Student: This site poses a mixed chemical problem. A strand of the target, I63 to Y71, has backbone groups a binder strand could pair with. Beside it lies a greasy surface that includes M42, A45, P64, L118 and P119, dotted with charges: D33, E46, E66 and D72 are acidic, R49 is basic. A binder has to satisfy all of that at once. Here are the two chains.
Target, an AfsA-related hotdog domain-containing protein from unclassified Streptomyces: MGRLSPTDVVLSPTTTPNTWQLRVDTRHPVLFDHPVDHAPGMLLAEAARQAAIAATGTTTPLIPTEIHSTYDHYVELDTPCHIHARPLPTTTPHHHVDITATQNGKEMFHTTLTTTPLP
Starting minibinder, 72 residues: QTVTIYQKLPELDENGIYRLTGIAFDEKGNPLTEPKNIYVKYTKKQLLKINKLFLYFFKKIAKKIRKTFKKI

This is the structural model for those sequences.
């Protein structure tokens, strides 16, 4: 996941392209900054960011500049959650990626990220 | 529940302070926040951590709208 420290990586690899398992560490002081029963939005947003960057495949530093998210269901912490990224057509210099989080075959969270190169 | 968040590219001033600016809208296009400036002091260690700029921005926006969007 680029230049992230190991404790900041929230995606575990799978054998499927553009698909990861959500890596949950409830001791992370930023992602879990309050007591929660479900995956917080901070964790999901960071997972989407890391997945979008990995799926885009550039070494250029990218910042999410538009985040269009739908929270249909809570992501449970005790069940495997898969993050899938689908790259969309680029609108230069912006990259677009659809990100879904699924558990037990159900889509819990969906976001479309626009990432923009940081000058 | 659907939310749209816009963030301007972070701006770094001569004193090493990043300005992070953004706004959130609901699914009907109503603003959930006023335009929000968030100031983060830059250091060389912080500059190497683009994810921290994003997370700090997202945390401030999410905290502002969490009462309306409980799943965030």
How does the starting design approach the site, and how solid is the evidence?

Tutor: Its first strand, around residues 3 to 10, lines up with the target's strand. Its long helix lays I50, F54, L55 and F58 over the greasy surface, and its C-terminal tail reaches Y71. As for evidence, the complexes are modelled and the binding effects are predicted from those models; nothing here is measured.

Student: The first candidate carries I5V/F54M/K71E. I5 is on the strand, F54 on the helix and K71 in the tail. How does it compare with the start?

Tutor: It scores far below the start, so the start remains the working design. Originally, I5 pairs backbone to backbone with the target's I67 and rests on it, F54 covers A45, R49, P64 and I67, and K71 lies against Y71, H73 and Y74. The model of the candidate settles on no reliable placement, so there are no new contacts to compare. K71E does put a negative charge near the target's D72, which may hurt, but three swaps came together and the blame can't be divided.

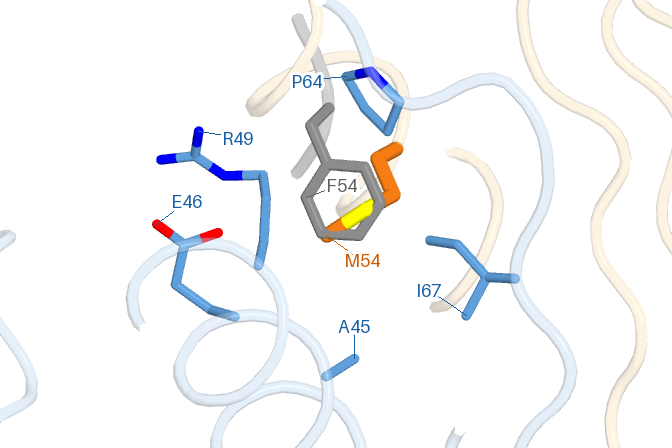
F54M on the binder's helix, with the old side chain gray, the new one orange and target residues A45, E46, R49, P64 and I67 blue. Each close-up shows one of several predicted models, with close polar atoms joined by dashes; the text counts only contacts that most of the models share.

Student: Next is K8R/P10S, both towards the end of the binder's strand. What do they do?

Tutor: This candidate scores above the start and becomes the working design, with both swaps carried forward. K8 has no lasting contact, while R8 lies against the target's E66. P10 touches I63 and L118; S10 touches nothing consistently. The whole binder also shifts: V3 now pairs with the backbone of Y71 instead of S69, and T2 trades a hydrogen bond to T70 for one to D72. Proline cannot donate a backbone hydrogen bond, so losing it may make the strand easier to re-pair. The swaps' separate shares are unknown.

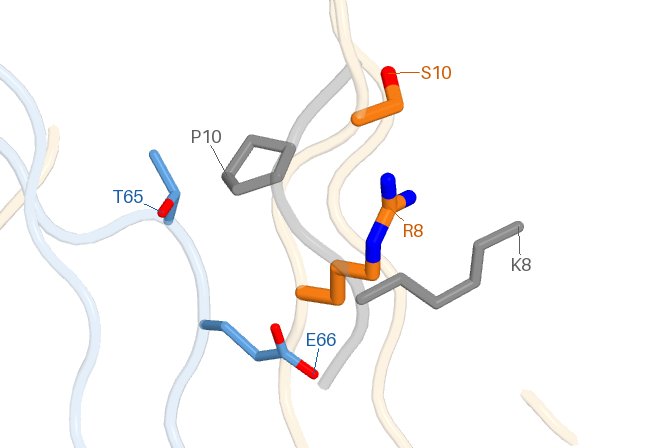
K8R and P10S near the target's T65 and E66, with the old binder laid onto the new pose.

Student: On that design, take R8N/I50F/K71R: one swap on the strand, one on the helix, one in the tail.

Tutor: Predicted binding is weaker, and the working design stays. N8 gives up R8's contact with E66 and hydrogen-bonds to the backbone of T65. F50 still touches I63, as I50 does. R71 keeps Y71, H73 and Y74, loses D72, and adds a hydrogen bond to the backbone of Y71 and a backbone pairing with G41. Those contacts don't explain a drop. Phenylalanine's extra bulk at 50 may crowd the site, but that is only a guess.

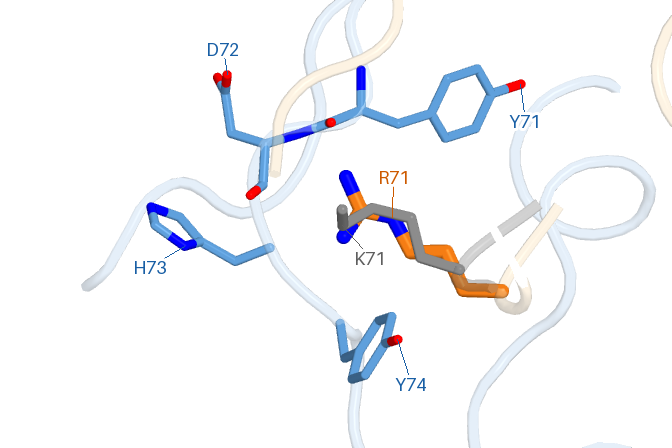
K71R in the binder's tail, beside the target's Y71, D72, H73 and Y74.

Student: What about T2D/V3R, at the very start of the binder's strand?

Tutor: It is predicted to impair binding severely, so neither swap is kept. T2 hydrogen-bonds to the target's D72, whereas D2 only grazes Y71 and D72. Two negative charges repel, which probably contributes. R3 keeps V3's backbone pairing with Y71 but loses the side-chain contact there. Elsewhere, R8 comes away from E66 while I50 gains P64. The two swaps can't be told apart.

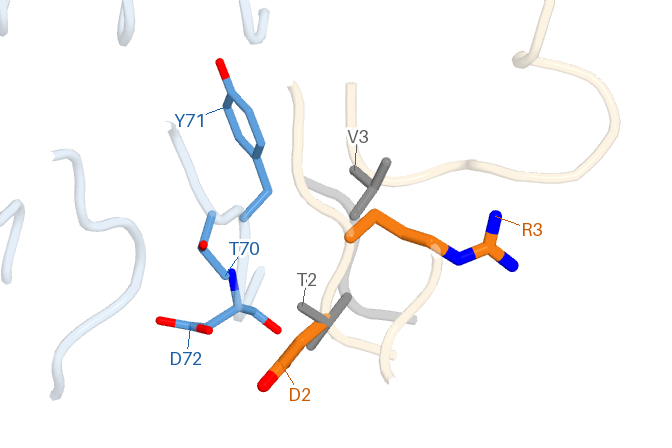
T2D and V3R beside the target's T70, Y71 and D72.

Student: F54M returns, this time with Q1E at the binder's first residue. Same working design underneath?

Tutor: Yes, and the candidate scores level with it, so nothing changes. Q1 only brushes Y71 and D72, and E1 only Y71. On the helix, F54 covers P64, T65 and I67, while M54 holds on to P64 alone. K44 gains a contact with P119, and R8 loses E66. Methionine is greasy too, which may be why the narrower coverage is tolerated here.

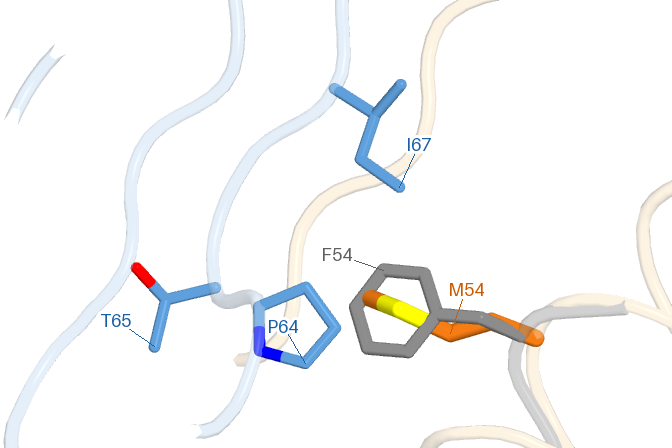
F54M on the binder's helix, next to the target's P64, T65 and I67.

Student: Now R8Q/L55K. Position 55 is on the helix, facing M42 and E46.

Tutor: There is no real difference in score, and the working design stands. Q8 merely skims T65 and E66, where R8 rests on E66. K55 gives up L55's contact with M42 but keeps E46 and forms a salt bridge with it, although the like-charged R49 is close. The new charge pair may offset what is lost at position 8.

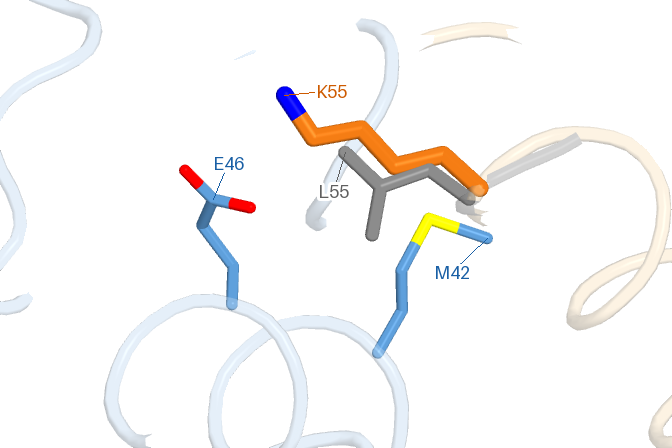
L55K on the binder's helix, facing the target's M42 and E46.

Student: L55K appears again, now with Y6S on the strand and K71I in the tail. R8 is still arginine?

Tutor: It is, and predicted binding is stronger: Y6S/L55K/K71I becomes the working design. Y6 contacts E66 and H68 and hydrogen-bonds to E66; S6 turns to H68 instead, with a hydrogen bond and a contact. K55 touches M42 and E46 and pairs with E46's charge, again with R49 nearby. I71 touches the same Y71, D72, H73 and Y74 as K71. R8 now forms a salt bridge with E66, perhaps because the smaller serine leaves that acid free. K44 gains P119 and I50 gains P64, while T4 loses H68 and F58 loses A45. No single swap can claim the gain.

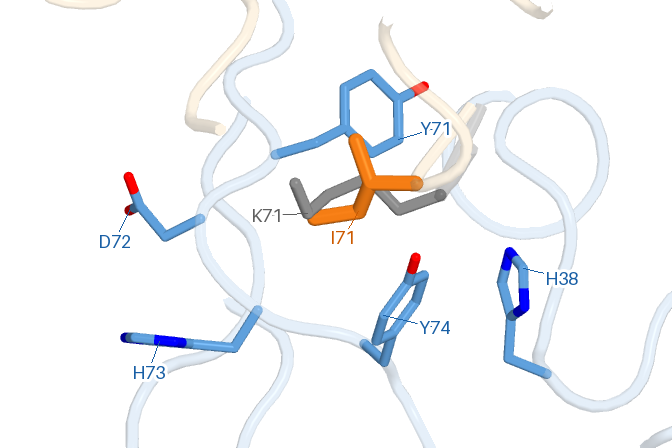
K71I in the binder's tail, near the target's H38, Y71, D72, H73 and Y74.

Student: From this new working design, consider N51S/F54R/F58W, all on the helix.

Tutor: The candidate scores far below it and is dropped. N51 touches R49 and P64; S51 moves to P61 and L62. F54 covers P64, T65 and I67, but R54 only skims the target's L4 and D8. F58 sits on G41, M42 and Y71, while W58 lies over A45, E46, R49, P64 and I67 and hydrogen-bonds to the backbone of A45. The binder shifts, and V3, S6 and K44 lose Y71, H68 and P119 respectively. A charged arginine suits the greasy P64 and I67 poorly, a likely factor, though three swaps are mixed here.

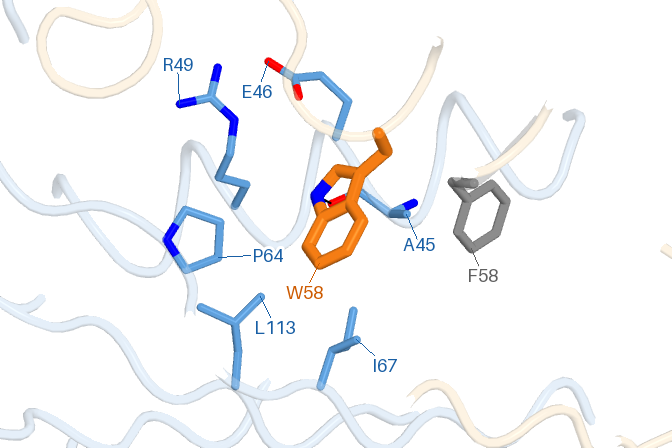
F58W near the target's A45, E46, R49, P64, I67 and L113, with the old binder laid onto the new pose.

Student: Then I5L/R66N/K70Y: the strand, the end of the helix and the tail.

Tutor: Predicted binding is much weaker, and the working design holds. L5 keeps I5's backbone pairing with S69 and even adds contact with Y71. R66 touches and hydrogen-bonds to H34; N66, being shorter, probably can't reach it. K70's backbone hydrogen bond to H38 gives way to Y70's contact with H34 and hydrogen bond to D33. V3 also loses Y71, and both K44 and L47 lose P119. Which swap does the damage is unclear.

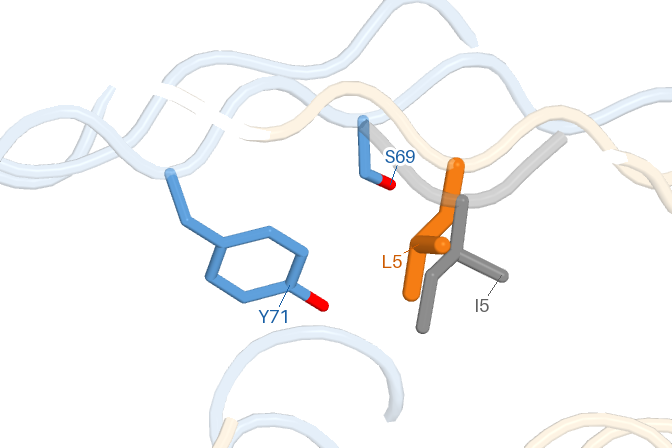
I5L on the binder's strand, beside the target's S69 and Y71.

Student: How does Q1H/T2S fare, back at the first two residues?

Tutor: It comes out about even, so the working design is unchanged. Q1 only grazes Y71 and Y74, and H1 only Y71. S2 keeps T2's hydrogen bond to D72 and touches that residue as well. K44 loses P119. Serine, like threonine, carries a hydroxyl, which may be why this exchange is so mild.

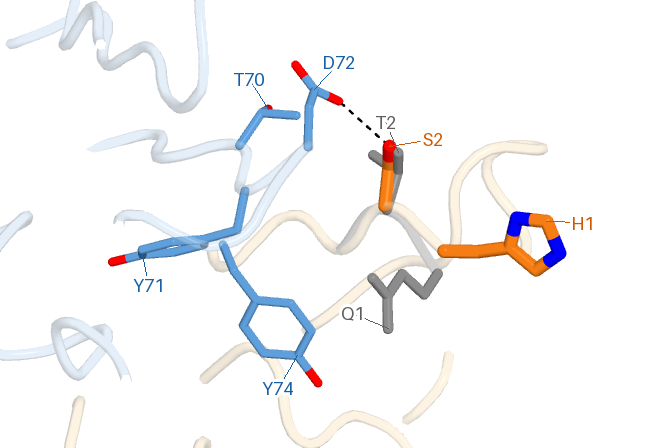
Q1H and T2S near the target's T70, Y71, D72 and Y74.

Student: And I71K/I72V, side by side in the tail?

Tutor: The score barely moves, and neither swap is adopted. K71 keeps all four of I71's neighbours, Y71, D72, H73 and Y74, and adds a backbone pairing with G41. V72 preserves I72's backbone pairing with G41 and its contact with Y71. K70 loses its backbone hydrogen bond to H38 but gains Y74. Valine is only slightly smaller than isoleucine, which fits the small effect.

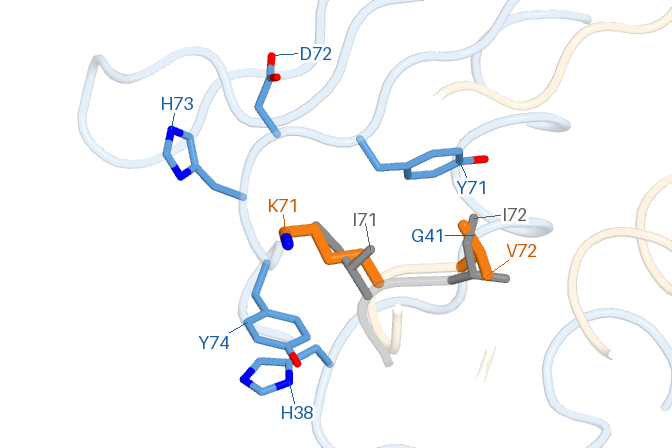
I71K and I72V in the binder's tail, near the target's H38, G41, Y71, D72, H73 and Y74.

Student: The next candidate has N51I/R66I, both on the helix.

Tutor: Again it matches the working design, which stays. I51 touches R49 and P64 just as N51 does. I66 only brushes H34, so R66's hydrogen bond is gone. V3 loses Y71, K44 loses P119 and I50 loses I63. With so much lost and no drop in score, the hydrogen bond to H34 may count for little, or I51 may compensate.

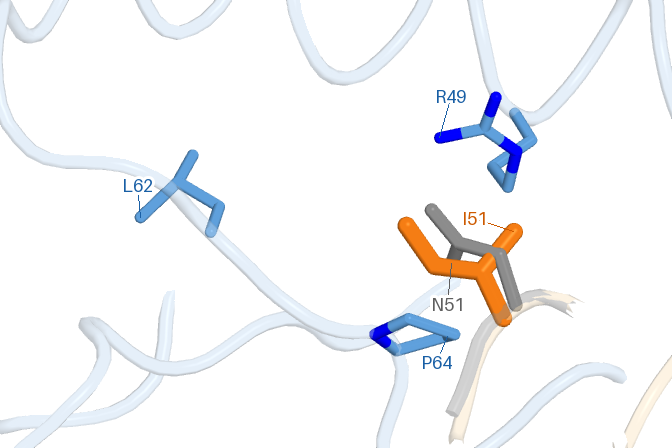
N51I on the binder's helix, beside the target's R49, L62 and P64.

Student: Position 5 comes up again in I5Y/K44Q. What happens?

Tutor: The candidate is predicted to impair binding badly, and the working design remains. Y5 still pairs with the backbone of S69, but T4 loses its hydrogen bond to T70 and V3 its contact with Y71. Q44 only skims P119, which K44 touches properly. That P119 contact also disappears in candidates that score level, so suspicion leans towards the larger, more polar tyrosine, without proof.

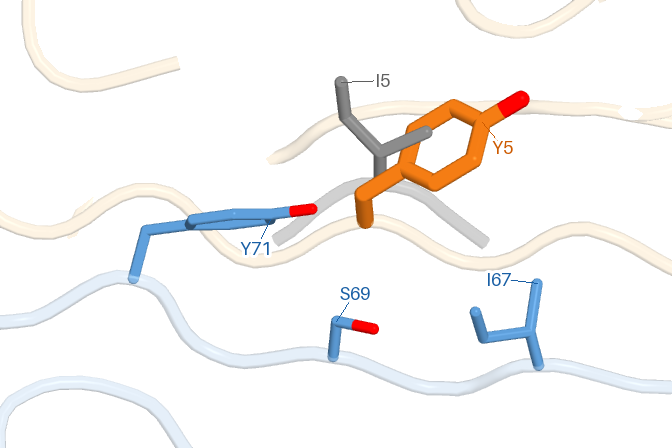
I5Y on the binder's strand, near the target's I67, S69 and Y71.

Student: What about Q1Y/R66H, one at each end of the binder?

Tutor: It scores far below the working design and is set aside. Y1 makes far more contact than Q1, touching Y71, D72, H73 and Y74. But I71 loses D72 and H73, K55 no longer rests on E46, and H66 has no lasting contact where R66 holds H34. The bulky tyrosine may be displacing I71 from a surface they would share.

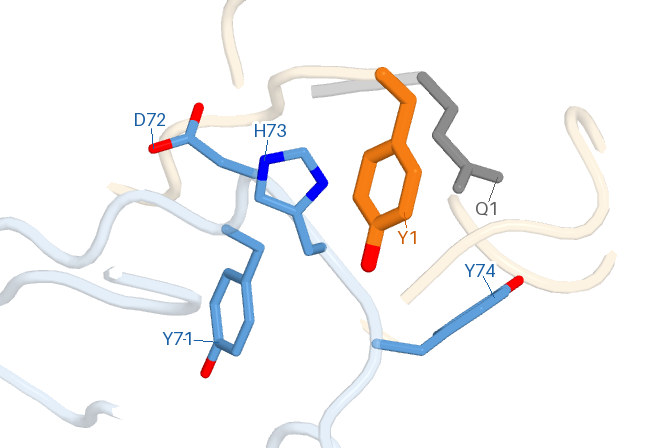
Q1Y at the binder's first residue, beside the target's Y71, D72, H73 and Y74.

Student: Then L47F/K70I, on the helix and in the tail?

Tutor: Predicted binding is weaker, so the working design is kept. F47 touches the same I63, L118 and P119 as L47. I70 reaches Y74 but loses K70's backbone hydrogen bond to H38. K44 loses P119 and R66 its hydrogen bond to H34. Phenylalanine may simply be too bulky at 47, though the contacts don't settle it.

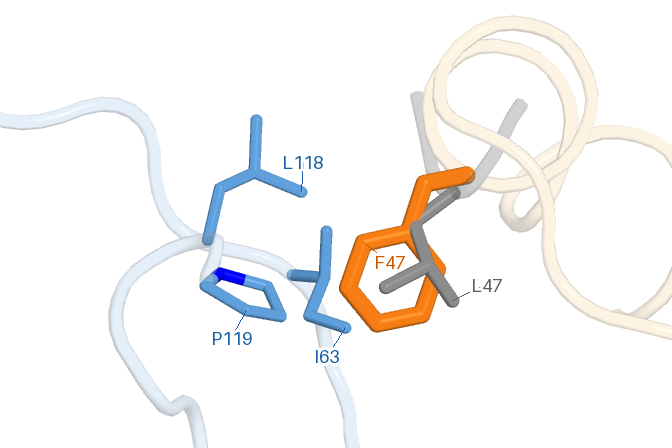
L47F on the binder's helix, against the target's I63, L118 and P119.

Student: Now R8H/K70F, on the strand and in the tail.

Tutor: No meaningful change, and the working design stays. H8 hydrogen-bonds to E66 and rests on it, in place of R8's contact and salt bridge. F70 only grazes Y74, and the backbone hydrogen bond to H38 is lost. F58 gains A45. Histidine's polar contact with E66 may be enough to stand in for arginine's.

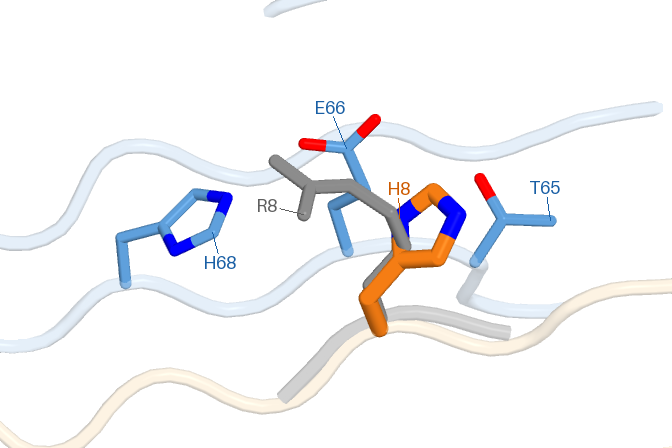
R8H on the binder's strand, near the target's T65, E66 and H68.

Student: And Q7D/L47I, on the strand and the helix?

Tutor: This one scores below the working design. D7 keeps Q7's backbone pairing with I67. I47 holds I63 and L118 but loses P119, perhaps because its differently branched side chain reaches less far. V3, K44 and F54 also lose Y71, P119 and T65. The two swaps remain entangled.

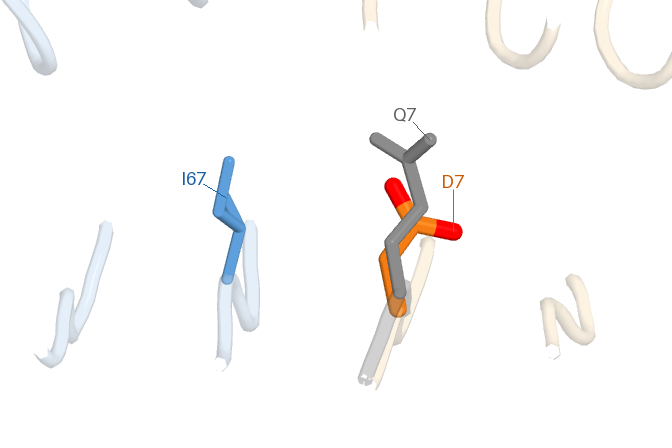
Q7D on the binder's strand, beside the target's I67.

Student: So which design is best overall?

Tutor: The one carrying K8R/P10S and Y6S/L55K/K71I, which scores far above the start.
Best design: QTVTISQRLSELDENGIYRLTGIAFDEKGNPLTEPKNIYVKYTKKQLLKINKLFKYFFKKIAKKIRKTFKII

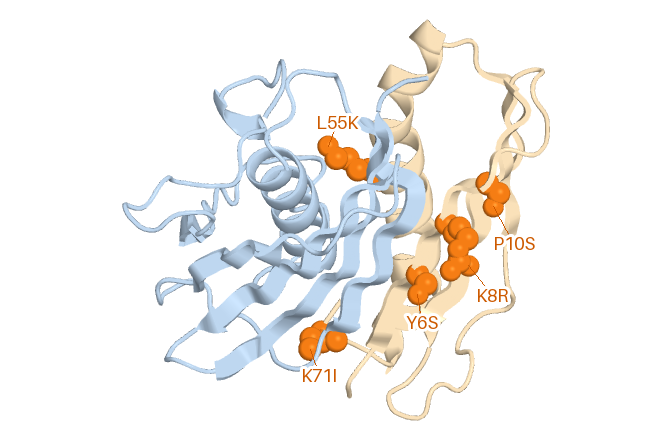
The whole final complex, with the target pale blue, the binder pale orange and the side chains that differ from the start as orange spheres.

Student: What does this target want from a binder, then?

Tutor: The predictions favor a strand that pairs with the target's strand, with V3, I5, Q7 and L9 meeting Y71, S69, I67 and T65. Isoleucine looks best at 5: valine, leucine and tyrosine all appear in candidates that fall far, though never alone. At 2, a small hydroxyl side chain suits D72. Position 6 seems to suit a small serine, and 8 accepts arginine, glutamine or histidine near E66.

On the helix, keep greasy side chains at 47, 50, 54 and 58. Leucine is the safest choice at 47, and 54 tolerates methionine in one pairing. At 55, lysine can answer E46. In the tail, 71 takes isoleucine or lysine against Y71 to Y74, and 72 a greasy residue.

What to avoid is less certain, since swaps always came together: acids at 2 or 71, close to D72; arginine at 54; and extra bulk at 1, 47 or 50. Nor is counting contacts enough, because some candidates gain them and still score lower.